# Substitutions in a minibinder against a dinitrogenase cofactor biosynthesis protein

The target was a dinitrogenase iron-molybdenum cofactor biosynthesis protein from Bacteroidales.

Target sequence: MKVAITSSGKELTSLPDKRFGRCNYFVIYDTENDSVEVVDNPNRDHNEGAGPAAVQLIASKGAGKIITGHLGDKAATVAKRLGMEMTPLDDNQRSVEEVIQMIRQNN

Starting binder: DFFAKNYPYNSDAFILYVYYIYLQTPGSSDDDDDAFFNYLARKARARGSKRLLKELKKLKKKKQQ

Predicted structure:
């Protein structure tokens, strides 16, 4: 399964981004291959439609789960209807790589 | 879970399905609707898919009625 994590930077040492639709990057972690793809978010500067566009983007990458901070109601509803799981970010200020380590440990 | 598992994730059919789901989901402004349509139209043009663009326009027109 692929997990999409919203990230503030390109590096896995970056902190996650609290925003969903306007986050700086998406980190796509493939739990089957233990591989990572970093995806630029082309909509980070758009005020309208960014949430649903982000859902479409990460769904097109095959993500079945989203780990992020704020997710607007319409984007959340669309993601849910597509069968995606949504998990809020922890308040522990873990880096993206630490979130990935937690995913690995939980299998 | 449903139709997402029956279509390749980067297919025209999946893109149309996501747009259909979006249109059935309330709670967006006309500006949000236009922005999302324009995002999908850009994907259709980037893929060279005139058929996808035509189908997106058809769905948008039906919703406006």
């Amino acid at each position: 399964m692929k997990v999409a994590i919203t990230s503030s930077g390109k590096e896995l040492t970056s902190l996650p981004d609290k925003r969903f639709g306007r986050c700086n990057y998406f980190v796509i972690y493939d739990t089957e291959n233990d591989s990572v793809e970093v995806v630029d978010n082309p909509n980070r500067d758009h005020n309208e439609g960014a949430g649903p566009a982000a859902v479409q983007l990460i769904a097109s990458k095959g993500a079945g789960k989203i780990i992020t901070g704020h997710l607007g109601d319409k984007a959340a509803t669309v993601a849910k209807r597509l069968g995606m799981e949504m998990t809020p970010l922890d308040d522990n200020q873990r880096s993206v790589e630490e979130v990935i380590q937690m995913i690995r440990q939980n299998n | 879970d449903f139709f997402a598992k029956n279509y390749p994730y980067n297919s025209d059919a999946f893109i149309l399905y996501v747009y259909y789901i979006y249109l059935q989901t309330p709670g967006s402004s006309d500006d949000d609707d236009d922005a999302f349509f324009n995002y999908l139209a850009r994907k259709a043009r980037a893929r060279g898919s005139k058929r996808l663009l035509k189908e997106l326009k058809k769905l948008k027109k039906k919703k406006q009625q």

All structures and binding effects here are computed estimates, and only experiments could confirm them.

## Candidate 1

Swapping the binder's Tyr22 to Ile gave a much weaker predicted binder. In helix 1, the tyrosine had rested against the target's Pro52 and Lys74, with a backbone hydrogen bond to Lys74. The variant could not be placed reliably on the target. A short, branched isoleucine probably could not replace a ring lying against a proline and the carbon chain of a lysine. The starting design remained the running best.

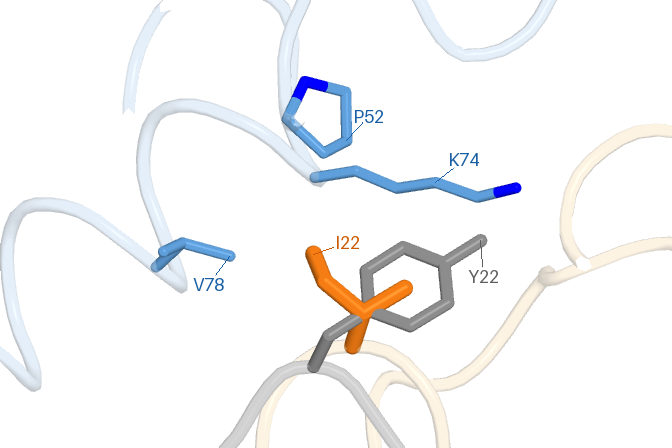
Tyr22 to Ile near the target's Pro52, Lys74 and Val78, with the old side chain gray, the new one orange and target residues blue. In every panel, a dashed line is a polar contact in that particular model; the text goes by what most predictions agree on, which may be fewer bonds.

## Candidate 2

Together, Gly27 to Leu and Tyr39 to Val produced weaker predicted binding. Gly27, in a loop, had only grazed the target's Lys74, whereas Tyr39 in helix 2 had covered the target's Asn43, Ala53 and Gln56. No dependable complex emerged. Valine may have been too short for that patch, though replacing a flexible glycine could also have strained the loop. Neither change was kept.

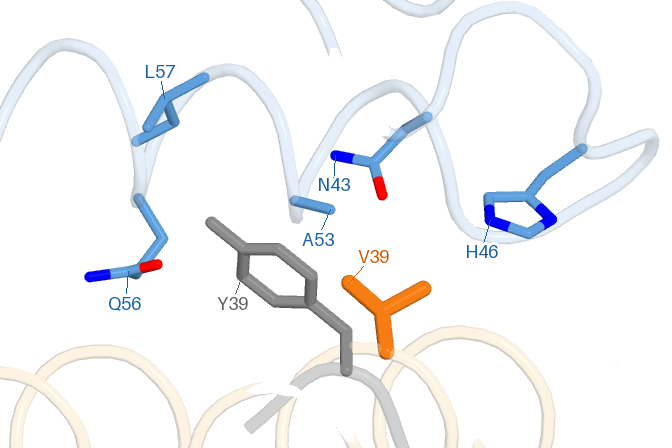
Tyr39 to Val beside the target's Asn43, His46, Ala53, Gln56 and Leu57.

## Candidate 3

With Phe2 to Trp, Tyr17 to Asp and Phe36 to Leu, modelled binding appeared greatly diminished. Phe2 had no lasting target contact, but Tyr17 in helix 1 had leaned on the target's Leu82, and Phe36 in helix 2 on its Pro52 and Ala53. The variant's binding position was uncertain. Putting a charged aspartate beside leucine seemed the likeliest problem, but the three effects could not be separated. All were discarded.

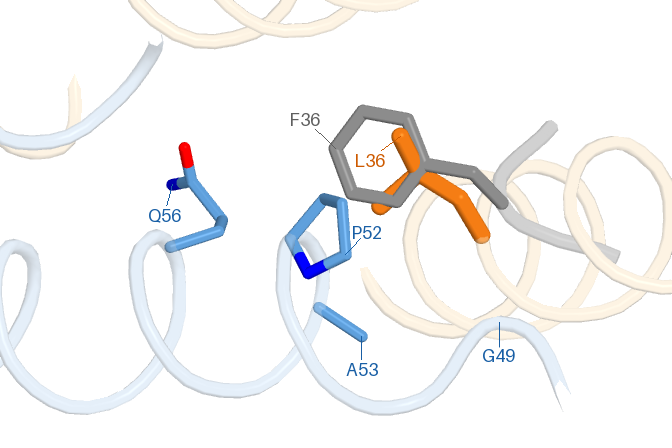
Phe36 to Leu with the target's Gly49, Pro52, Ala53 and Gln56.

## Candidate 4

For Tyr9 to Pro, predicted affinity was higher than for the running best. Both residues sat against the target's Ser60 and Gly62, so the contacts did not explain the gain. Proline restricts backbone motion, and it may have held this binder loop in a suitable shape. This candidate became the running best.

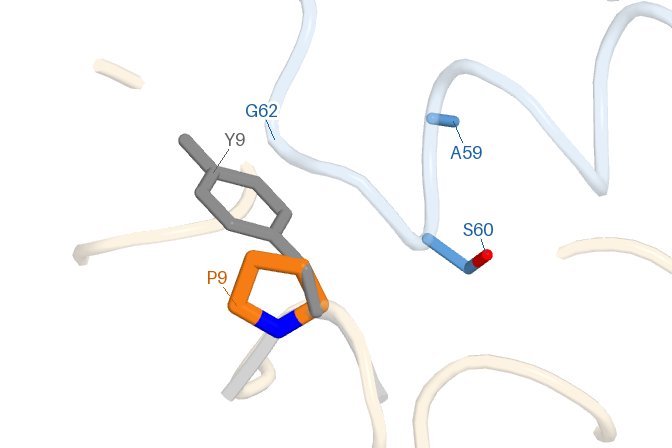
Tyr9 to Pro next to the target's Ala59, Ser60 and Gly62.

## Candidate 5

My reading of the prediction was that Phe14 to Ile weakened binding. From helix 1, phenylalanine had reached the target's Ala59 and Leu82, while isoleucine reached only Ala59. The binder's Pro9 also left Ser60, and its Tyr39 lost a hydrogen bond to the Ala53 backbone.

In exchange, the binder's Phe3 met Ala59, and its Asn10 and Gln24 made backbone hydrogen bonds with Ser60 and Arg81, respectively. The smaller side chain may have let the binder settle less snugly overall. Phe14 stayed.

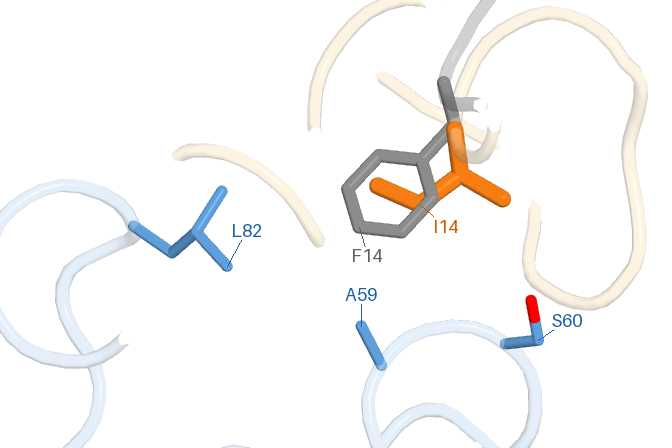
Phe14 to Ile near the target's Ala59, Ser60 and Leu82.

## Candidate 6

With Ile21 to Val and Asp32 to Glu swapped in, the binder ended up stronger in the model. In helix 1, Val21 kept isoleucine's contacts with the target's Val78 and Arg81 but dropped Leu82. In helix 2, Asp32 had hydrogen bonded to the target's Gly49 backbone, whereas Glu32 merely brushed Glu48 and Gly49.

Elsewhere, the binder's Phe14 slipped off Leu82, its Gln24 gained a backbone hydrogen bond to Arg81, and its Asp31 was no longer close to the similarly charged Glu48. The new bond and reduced repulsion may have outweighed the losses. Both substitutions were carried forward.

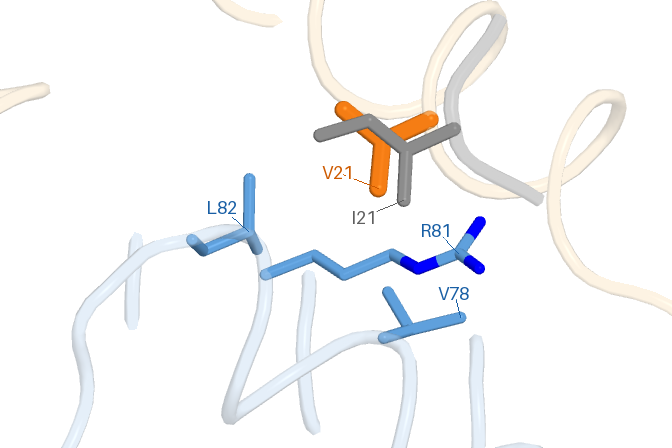
Ile21 to Val beside the target's Val78, Arg81 and Leu82.

## Candidate 7

What Ile15 to Gln and Phe36 to Lys produced was far weaker predicted binding. Ile15 in helix 1 had only skimmed the target's Gln56, while Phe36 had lain against Pro52, Ala53 and Gln56. The variant found no convincing position on the target. Burying lysine's charge against proline and alanine would be costly, which made it my main suspect, although Gln15 may have contributed. The pair was dropped.

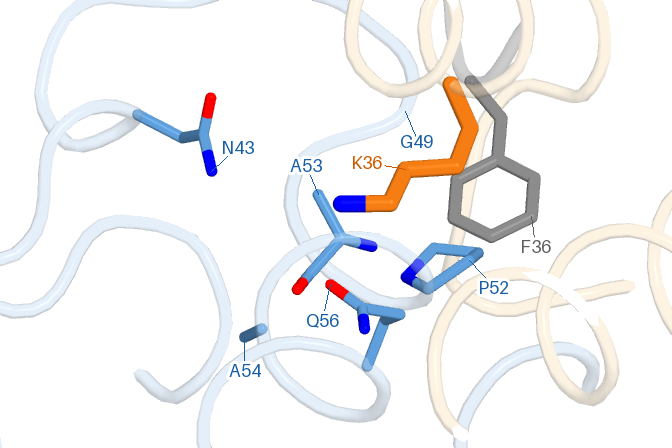
Phe36 to Lys, with the variant laid onto the earlier design's pose, near the target's Asn43, Gly49, Pro52, Ala53, Ala54 and Gln56.

## Candidate 8

In the presence of Ala4 to Pro and Val18 to Phe, computed binding appeared enhanced. Loop position 4 had no persistent target contact either way. In helix 1, Val18 had touched the target's Gln56 and Leu82, and Phe18 extended that reach to Val55 and Val78. The binder's Val21 gave up Val78, while its Thr25 settled against Arg81.

The ring plausibly filled hydrophobic space that valine had left open, though Pro4 might also have helped by stiffening the loop. Both joined the running best.

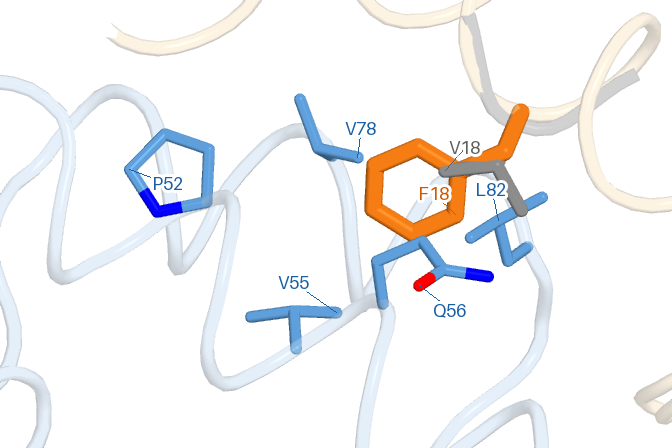
Val18 to Phe among the target's Pro52, Val55, Gln56, Val78 and Leu82.

## Candidate 9

The variant with Asp1 to Ser, Phe36 to Val and Lys57 to Arg had higher predicted affinity than the running best. Position 1 at the binder's tip and position 57 in helix 3 made no regular target contact before or after. Val36 sat against the target's Gly49 and Pro52, where phenylalanine had covered Pro52 and Ala53.

The binder's Phe18 now reached Pro52 too, and its Asp31 pressed against the target's Glu48 despite their shared charge. A compact valine may have suited the space once Phe18 was present, but its effect was not isolated. All three substitutions were kept.

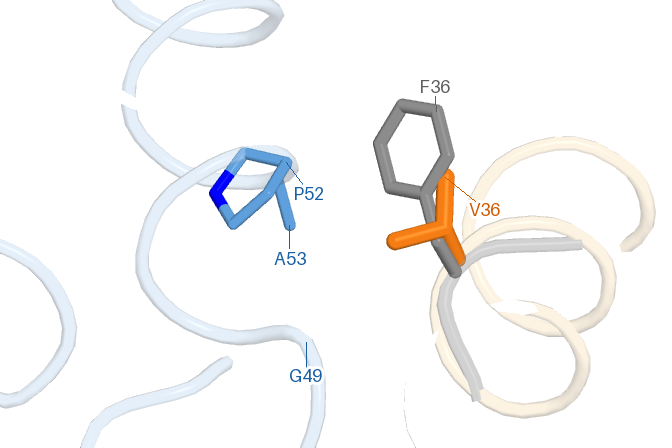
Phe36 to Val next to the target's Gly49, Pro52 and Ala53.

## Candidate 10

As I read the prediction, Tyr19 to Phe and Asp30 to Pro left binding essentially unchanged. These positions, in helices 1 and 2, did not engage the target in either form. The binder's Asp31 lost its close approach to the target's Glu48 without evident benefit, suggesting that this repulsion was minor. The running best stood.

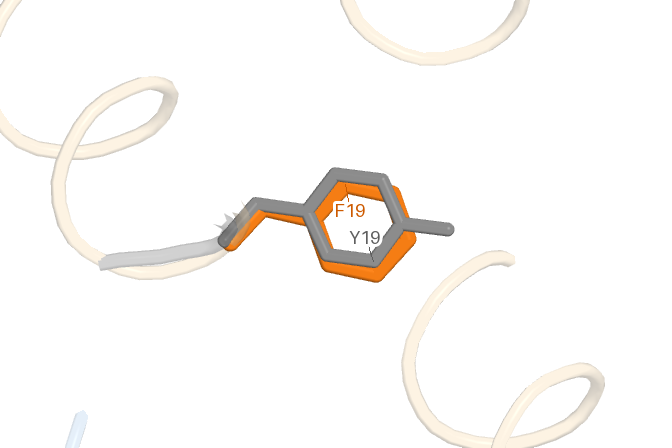
Tyr19 to Phe, with no target residue close enough to be drawn.

## Candidate 11

After swapping Lys50, Lys58 and Lys61 each to Arg, the design was predicted to bind much like the running best. All three lay in helix 3, with no stable target contact as either residue. Arginine preserved the positive charge and found no partner for its extra hydrogen bonding capacity. The lysines were retained.

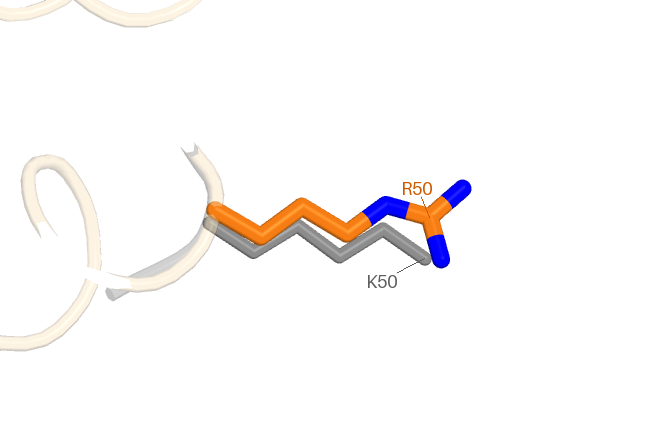
Lys50 to Arg, with no target residue near enough to show.

## Candidate 12

The combination of Lys5 to Arg, Lys54 to Arg and Lys62 to Ala produced little change in modelled binding. Position 5 lay in the opening loop and the others in helix 3, all without sustained target contact before or after. Even with a charge removed, the set seemed neutral, and it was not adopted.

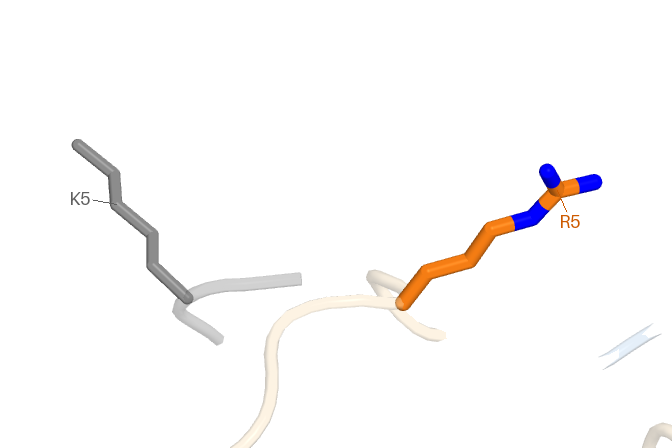
Lys5 to Arg, with the old binder laid onto the new pose and no target residue within drawing range.

## Candidate 13

With Lys61 to Arg alone, predicted binding appeared unaffected. Neither side chain engaged the target from this spot near the end of helix 3, in agreement with candidate 11. Lys61 remained.

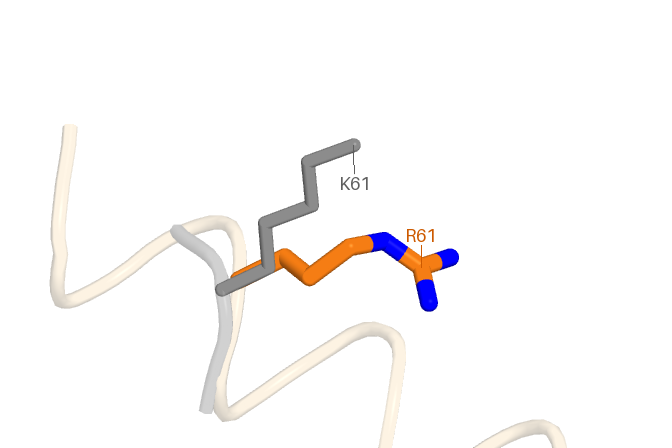
Lys61 to Arg, with no target residue close enough to appear.

## Candidate 14

For Gln24 to Phe, Thr25 to Val and Pro26 to Ile, computed affinity was far below that of the running best. Gln24, at the end of helix 1, had made a backbone hydrogen bond to the target's Arg81, but Phe24 held no contact. Thr25, in the following loop, had nestled against the target's Lys74, Thr77 and Val78, with a backbone hydrogen bond to Lys74 and another hydrogen bond to Arg81. Valine, similar in shape but lacking a hydroxyl, only grazed Arg81.

Ile26 took over the Lys74, Thr77 and Val78 surface, where Pro26 had just brushed Lys74. The binder's Glu32 formed a salt bridge with Lys74 but approached the negative Glu48, and its Asn10 met Ser60. Meanwhile, Phe18 lost the target's Val55 and Leu82, and Val21 lost Leu82 as well. The altered loop seemed to have sacrificed hydrogen bonds and disturbed the central packing. None of these changes was kept.

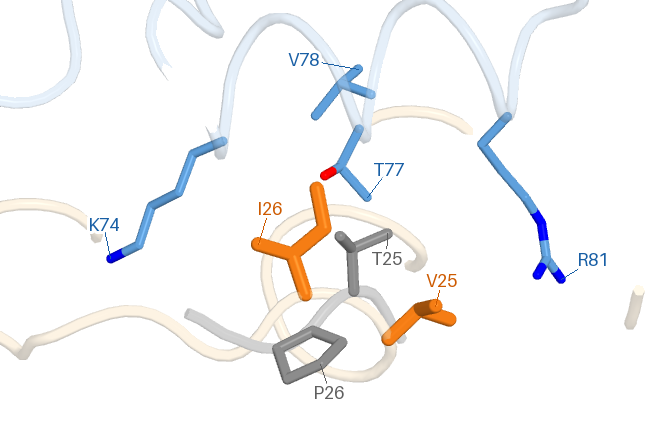
Thr25 to Val and Pro26 to Ile near the target's Lys74, Thr77, Val78 and Arg81.

## Candidate 15

I took the prediction to mean that Lys43 to Ile made little difference to binding. From helix 2, lysine had rested on the target's Gln56, which isoleucine hardly reached. That contact apparently contributed little, and Lys43 stayed.

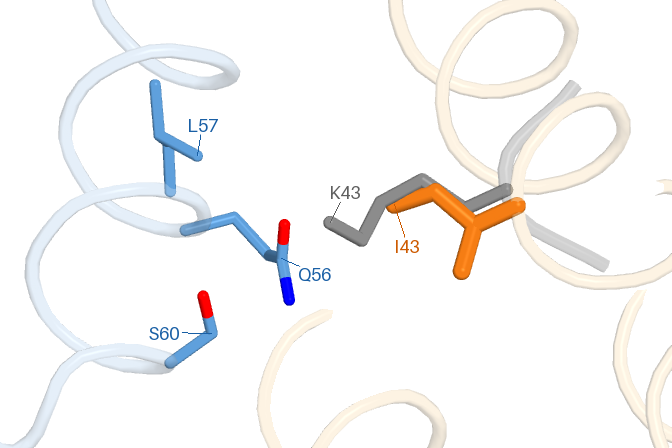
Lys43 to Ile beside the target's Gln56, Leu57 and Ser60.

## Candidate 16

With Phe3 to Asn, Lys5 to Arg and Lys60 to Arg swapped in, the design was expected to bind about as well as the running best. Phe3, in the opening loop, had touched the target's Ala59 and Gly62, and asparagine let go of both. Position 5 in that loop and position 60 in helix 3 remained unengaged. The Phe3 contacts therefore looked dispensable. The running best was unchanged.

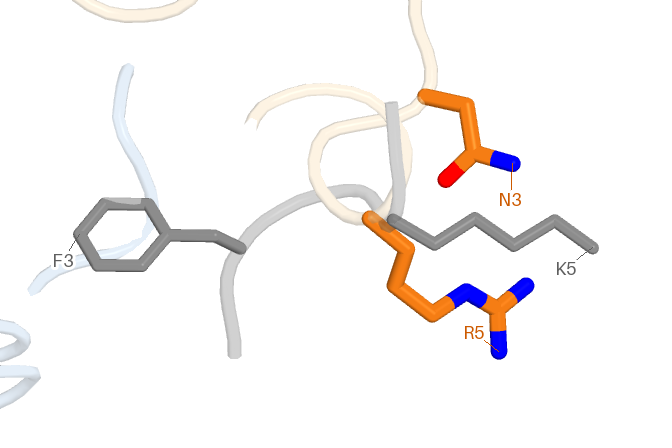
Phe3 to Asn and Lys5 to Arg, with the old binder laid onto the new pose and no target residue near enough to draw.

## The resulting design

Candidate 9 was the best overall, with a confidently modelled interface and far stronger predicted binding than the start. It carried Asp1 to Ser, Ala4 to Pro, Tyr9 to Pro, Val18 to Phe, Ile21 to Val, Asp32 to Glu, Phe36 to Val and Lys57 to Arg.

Final sequence: SFFPKNYPPNSDAFILYFYYVYLQTPGSSDDEDDAVFNYLARKARARGSKRLLKELRKLKKKKQQ

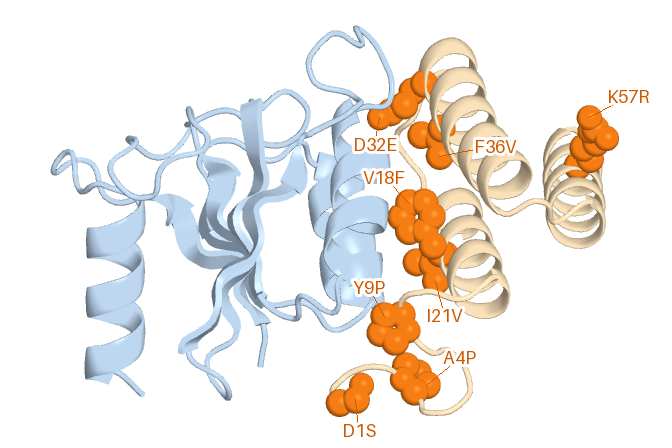
The whole final complex, with the target pale blue, the binder pale orange and side chains that differ from the start as orange spheres.

## What the predictions favored

The predictions favored aromatic side chains along binder helix 1: Phe14 at the target's Ala59 and Leu82, Tyr17 at Leu82, Phe18 across Pro52, Val55, Gln56, Val78 and Leu82, and Tyr22 at Pro52 and Lys74. Smaller nonpolar residues served at binder positions 21 and 36, and proline was preferred at 9. The binder's Tyr39 covered the target's Asn43, Ala53 and Gln56, while its Gln24, Thr25 and Ser28 supplied hydrogen bonds around Lys74 and Arg81. Only the preferences at 9, 14 and 22 were tested singly.

The changes to avoid were isoleucine at binder position 14 or 22 and, judging from combined substitutions, charge at 17 or 36, a short side chain at 39, and hydrophobic replacements across 24 to 26. Exchanging lysine for arginine away from the interface offered no clear predicted benefit.